Target, an outer membrane protein beta-barrel domain-containing protein from Sphingomonas: MAPAAHAAQLGAELSAARFDDTWGAEAGVTYRVGLSRIYVAPTIGAFIYKGDNDRYYTQQLSNGTEVCRDSSNGQFAKKSRCNNVAAAPYARIEVGFTFPELFTIGGGARFTTKGQEVIPYGTIAIPIAPNVNLKANAGKDYYALGLTVGY

Starting design, a 93-residue minibinder: SPERIRENAEEAIELIREFLPPELQELAIEFVEEIEKAALEGDYLLRLVIAVKYGVKLWEKAPDSVPAKDEIIAGLSEALEILEERYRRERNN

Backbone model:
Amino acid sequence: MAPAAHAAQLGAELSAARFDDTWGAEAGVTYRVGLSRIYVAPTIGAFIYKGDNDRYYTQQLSNGTEVCRDSSNGQFAKKSRCNNVAAAPYARIEVGFTFPELFTIGGGARFTTKGQEVIPYGTIAIPIAPNVNLKANAGKDYYALGLTVGY
Amino acid sequence: SPERIRENAEEAIELIREFLPPELQELAIEFVEEIEKAALEGDYLLRLVIAVKYGVKLWEKAPDSVPAKDEIIAGLSEALEILEERYRRERNN
Repeated sequence: MAPAAHAAQLGAELSAARFDDTWGAEAGVTYRVGLSRIYVAPTIGAFIYKGDNDRYYTQQLSNGTEVCRDSSNGQFAKKSRCNNVAAAPYARIEVGFTFPELFTIGGGARFTTKGQEVIPYGTIAIPIAPNVNLKANAGKDYYALGLTVGY
Repeated sequence: SPERIRENAEEAIELIREFLPPELQELAIEFVEEIEKAALEGDYLLRLVIAVKYGVKLWEKAPDSVPAKDEIIAGLSEALEILEERYRRERNN
């Protein structure tokens, strides 16, 4: 295969992650641009986690029906407000080196609106199937381990 | 192409010797050599085994102050045991 001067690939990631002292999942889309051995890969995605819900609580009525209530005033609330699944957006800008068939190693910055807004991190990825890599990210109070597909 | 795999491994080892702290060089070079062997054999399960094995070894070197160190090592070690058993069975069939 002749190396192209530029190669662009769209891919996805799904990872178990620990961020802001919270375990959750990262799901995202990556646009990877390669230039010989060097790559640049912006990613956008969401960190999905179990959020706190101190204001709304679920009450089971005598007939078995569950309702959501606002603890501040005792009134009924939409059931979705008792849901403790939360999401926070993230973006990453990553650069690194590819050793084809062996691994990639790189680093970047992770941006979010939850907790620490910017985290520098390092990363390594290892091909474990065609177009599938095992990828690990690590930074201050940020760890992720998961899969990438598409590159 | 086996020649490109060997060239990439040699280059990676050169960079490890030049830039990595001395206390990590032996571990990193072992990792590259094992990944190279698995890549030359086209053995994806072995790559996964190697990745987890060296992940455990690397995390064991982390300072004890790193958050969740023990939890991560325990999880990776359990995964490694499962992967090594599966690899041994596939090898011995």

The binder's four helices lay against a largely hydrophobic stretch of the target's strands, including F99, L102, F103, I126 and I128. Target loop residues R37 and E101 supplied charged partners, while binder helix 4 reached target R18 and Y143. All structures and outcomes here were predicted by computation, and none was measured.

The first step, A68L, was predicted to impair binding. In helix 4, the alanine rested against target R18, and leucine did the same without finding a new partner, while binder E11 lost contact with target F99. The larger side chain may have fitted less comfortably, and the starting sequence remained the working design.

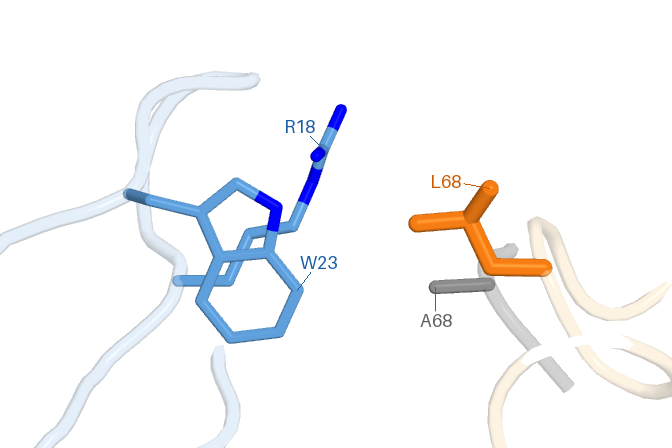
A68L beside target R18 and W23, with the old side chain in gray, the new one in orange and target residues in blue. The close-ups each come from a single predicted structure, whose polar contacts are dashed; the text counts only contacts that most of the models share.

L48M, in helix 3, was predicted to be neutral and was not kept. Methionine lay against target I128 just as leucine had, suggesting that either hydrophobic side chain could serve there.

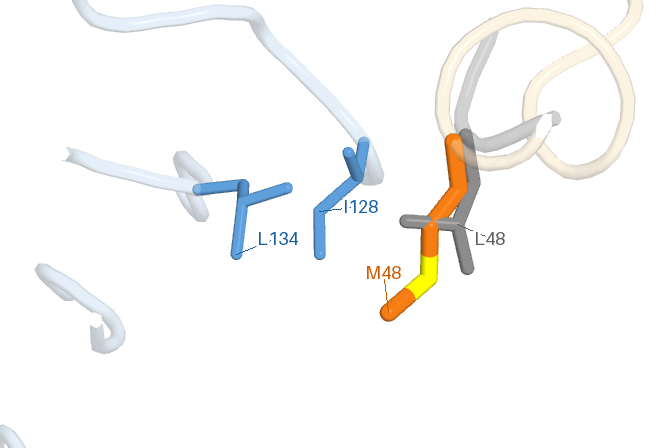
L48M with target I128 and L134.

A79L scored far above the working design and replaced it. Neither alanine nor leucine at this helix 4 position made a lasting contact with the target, so the contacts did not explain the gain. Better packing within the binder was one possibility.

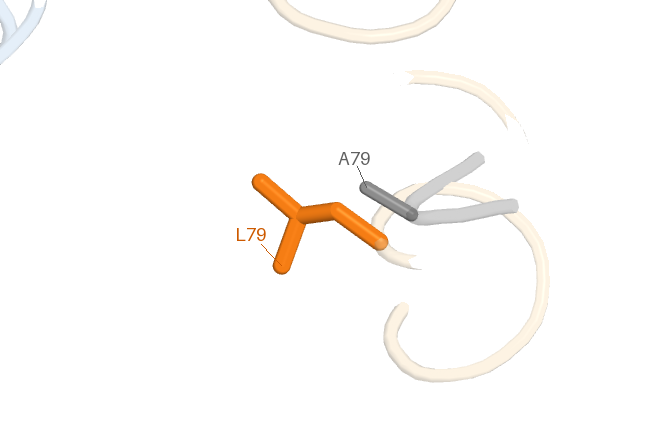
A79L, with no target residue near enough to be drawn.

With E11L, in helix 1, predicted binding was essentially unchanged. Glutamate had formed a salt bridge with target R37 and touched target F99, whereas leucine kept only the F99 contact. Either the bridge contributed little or a more hydrophobic contact offset its loss. Glutamate was retained.

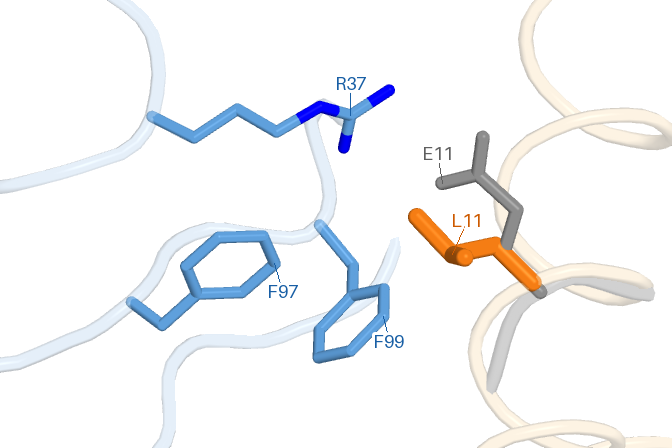
E11L with target R37, F97 and F99.

N8K+A9R+L15N, all in helix 1, was expected to reduce affinity sharply and was discarded. Binder N8 had hydrogen-bonded to target R37 and the P100 backbone, binder A9 had grazed target L102, and binder L15 had covered target F99. The variant could not be placed reliably on the target. Positive charge near target R37 and a polar group against target F99 were plausible liabilities, but their effects could not be separated.

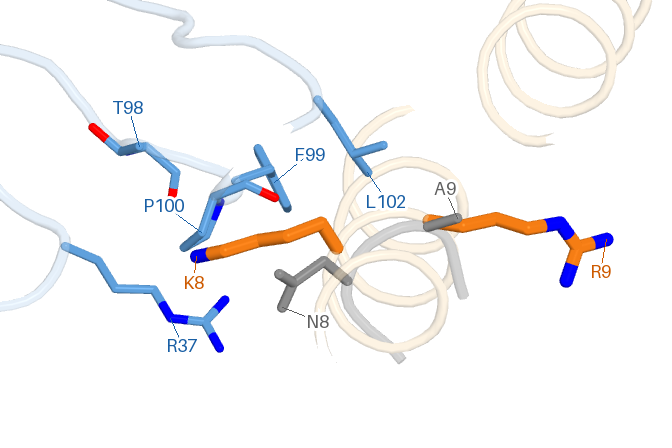
N8K and A9R, with the variant superimposed on the earlier design's pose, beside target R37, F99, P100 and L102.

A9Y scored below the working design and was set aside. Despite its large ring, tyrosine only brushed target L102, as alanine had. Binder N8 and A12 gained contacts with target F99 and F103, respectively, so the contacts offered no clear reason for the decline.

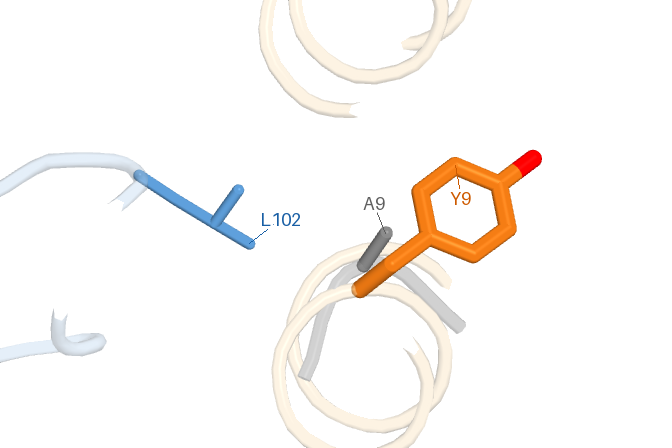
A9Y with target L102.

P67D, in the loop before helix 4, was predicted to improve binding. Proline had made only glancing contact with target R18, D141 and Y143, whereas aspartate formed a salt bridge with that arginine. The attraction apparently outweighed any repulsion from nearby target D21. P67D joined A79L in the working design.

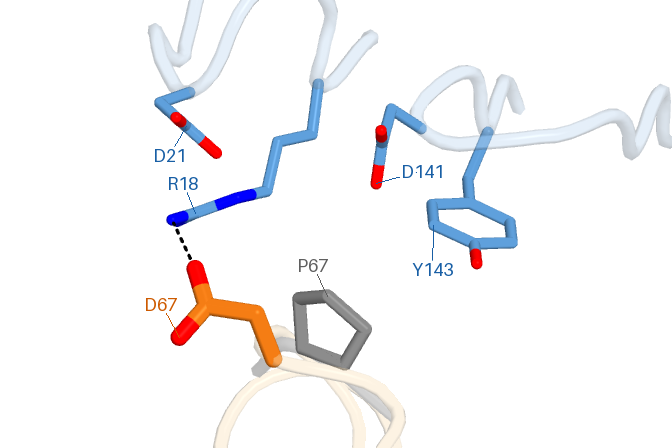
P67D with target R18, D21, D141 and Y143.

At the adjacent position, A68Y was predicted to be strongly deleterious. Tyrosine preserved alanine's contact with target R18 and added hydrogen bonds to target R18 and D21. However, binder E71 lost its salt bridge to that arginine, and binder L48 and V66 parted from target L134 and Y143, respectively. Together with A68L, this suggested that bulk here disturbed the fit elsewhere, and alanine stayed.

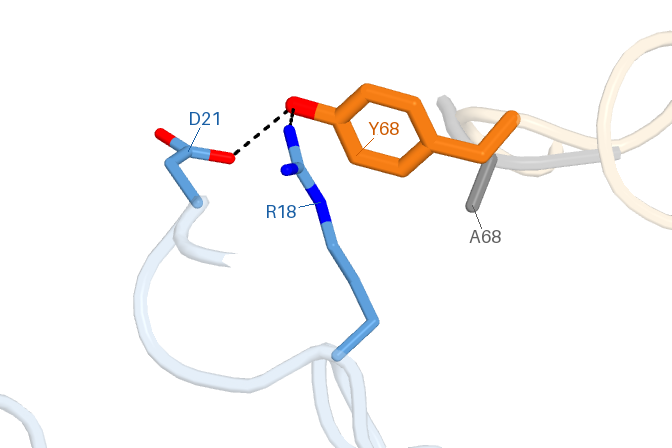
A68Y with target R18 and D21.

I35A+A51K+E71P scored far below the working design and was dropped. Binder I35 had leaned on target L102, binder A51 had skimmed target I126 and L134, and binder E71 had paired with target R18 while touching and hydrogen-bonding to target W23. No dependable binding orientation emerged for the variant. Lost packing in helix 2, a charge facing hydrophobic strands and a helix-breaking proline could each have contributed.

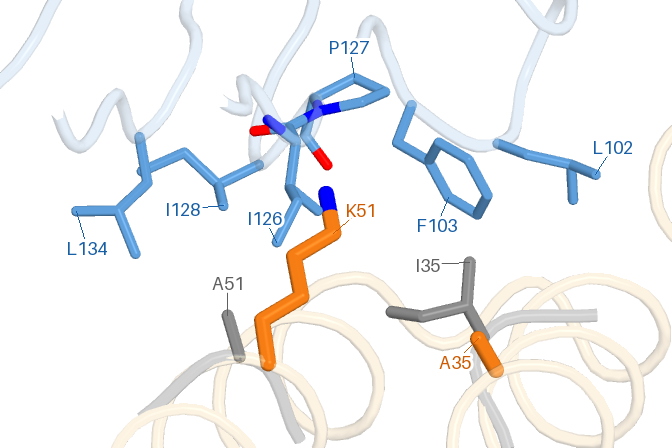
A51K and I35A, with the variant overlaid on the earlier design's pose, near target L102, F103, I126 and L134.

The next step, L15F+L48H+E71H, was expected to hurt binding severely and was not adopted. The original side chains had engaged separate target patches: F99 for binder L15, I128 and L134 for binder L48, and R18 and W23 for binder E71. The variant's placement was too uncertain to assign new contacts. Histidine offered neither leucine's hydrophobicity nor glutamate's negative charge, which may have mattered, although no single substitution could be blamed.

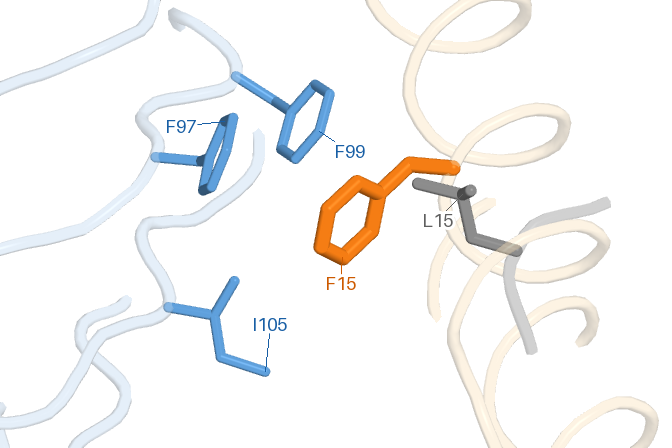
L15F with target F97, F99 and I105.

R4E scored about level with the working design, which kept its arginine. Neither side chain at this helix 1 position held a steady contact with the target, probably explaining why a charge reversal mattered so little.

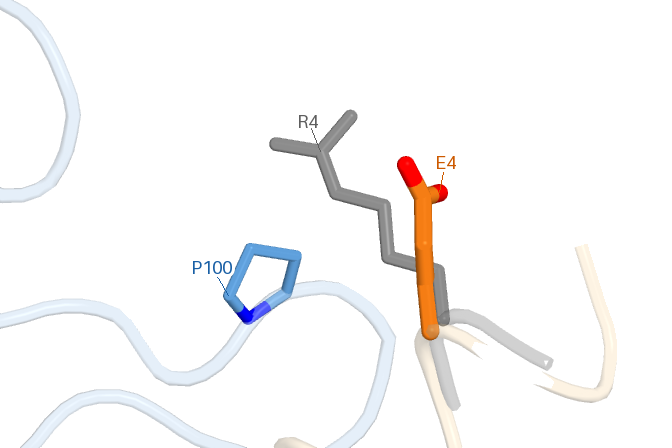
R4E with target P100.

A large reduction in affinity was expected from I72K. In helix 4, isoleucine had nestled against target W23 and Y143, but lysine scarcely reached the latter. Binder W59 and V66 also lost target Y143, and binder F31 lost target I126. A charge in this aromatic patch appeared to loosen the wider interface, and isoleucine was retained.

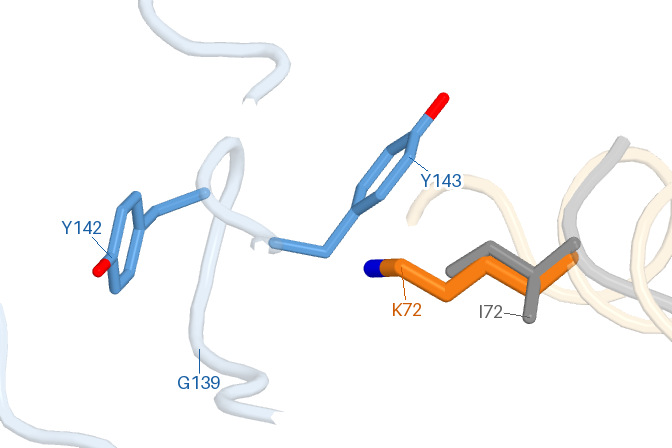
I72K, with the old binder superimposed on the new pose, beside target G139, Y142 and Y143.

L15M made no appreciable difference to predicted binding and was not carried forward. Methionine took over leucine's contact with target F99, as suited a side chain of similar size and hydrophobicity. Elsewhere, binder N8 gained packing against target P100, and binder V66 lost target Y143.

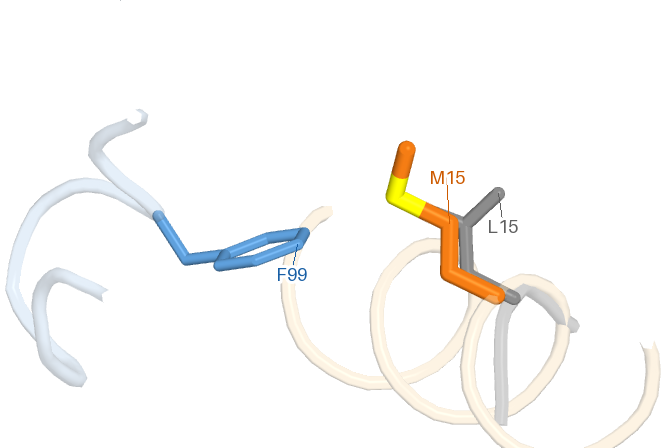
L15M with target F99.

A9L+E36K+R47Q was predicted to impair binding greatly, leaving the working design unchanged. Binder A9 and E36 had only grazed target L102, but binder R47, in helix 3, had hydrogen-bonded to the backbone of target E101 and lain against target P127. The variant gave no trustworthy complex. Losing the arginine may have been costly, although A9Y had already suggested that enlarging position 9 could hurt.

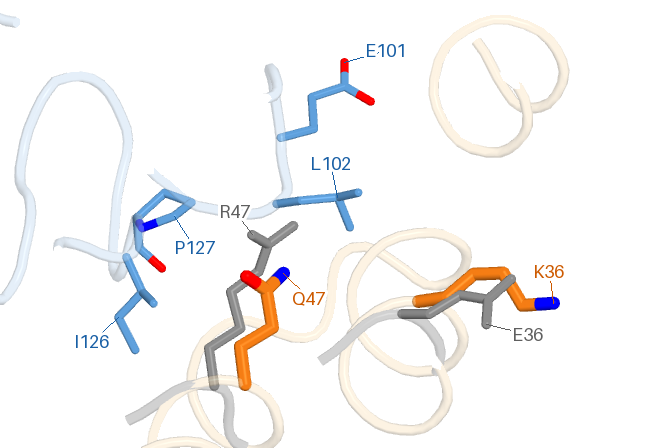
R47Q and E36K with target E101, L102, I126 and P127.

N8Y+I35M+L48A was expected to enhance affinity and entered the working design. At position 8, tyrosine packed against target R37 and P100, replacing asparagine's hydrogen bonds to them and giving up target L102. Methionine 35 kept isoleucine's contact with target L102 and also reached I126, while alanine 48 retained target I128 but lost L134. Elsewhere, binder A39 met target E101, binder R47 formed a salt bridge with it, and binder A51 settled against target I126, although binder V66 lost target Y143. Helices 2 and 3 may have seated more closely, but the gain could be credited only to the combination.

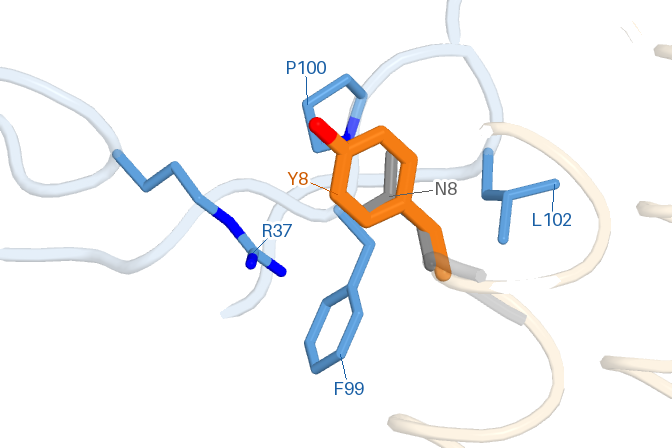
N8Y with target R37, F99, P100 and L102.

The best design overall carried N8Y+I35M+L48A+P67D+A79L, scored far above the starting design and had a confidently predicted interface.

Final sequence: SPERIREYAEEAIELIREFLPPELQELAIEFVEEMEKAALEGDYLLRAVIAVKYGVKLWEKAPDSVDAKDEIIAGLSELLEILEERYRRERNN

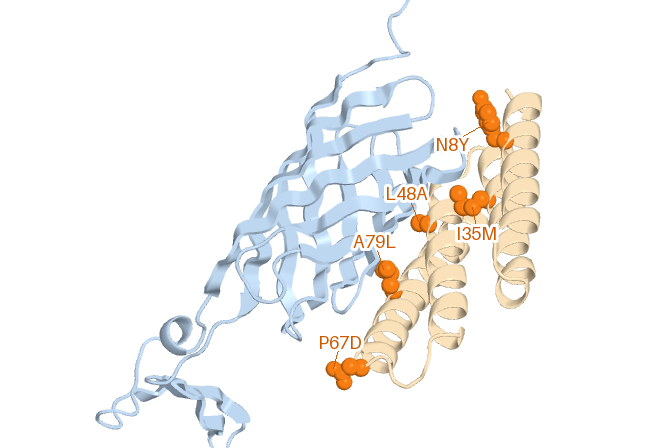
The final complex, with the target in pale blue, the binder in pale orange and side chains that differ from the start as orange spheres.

The predictions favored a broad hydrophobic face across the target's strands. Binder A12 and L15 covered target F99, with methionine also tolerated at 15. Binder F31, V32 and M35 covered the patch formed by target L102, F103, I124 and I126, and binder Y44, A48 and A51 lay along target I126 to P130. Binder W59 and I72 met target Y143, with I72 also reaching target W23. Leucine was strongly preferred to alanine at binder position 79, despite lacking a steady target contact.

Around that face, the predictions favored charges with complementary partners: binder D67 and E71 at target R18, and binder R47 at target E101, although only D67 was tested in isolation. The salt bridge from binder E11 appeared replaceable. The features to avoid were bulk at binder position 68, tyrosine at 9 and lysine at 72. Less certainly, because those substitutions came in groups, the predictions also disfavored polar or charged side chains at binder positions 15, 48 and 51, where the target presented hydrophobic residues.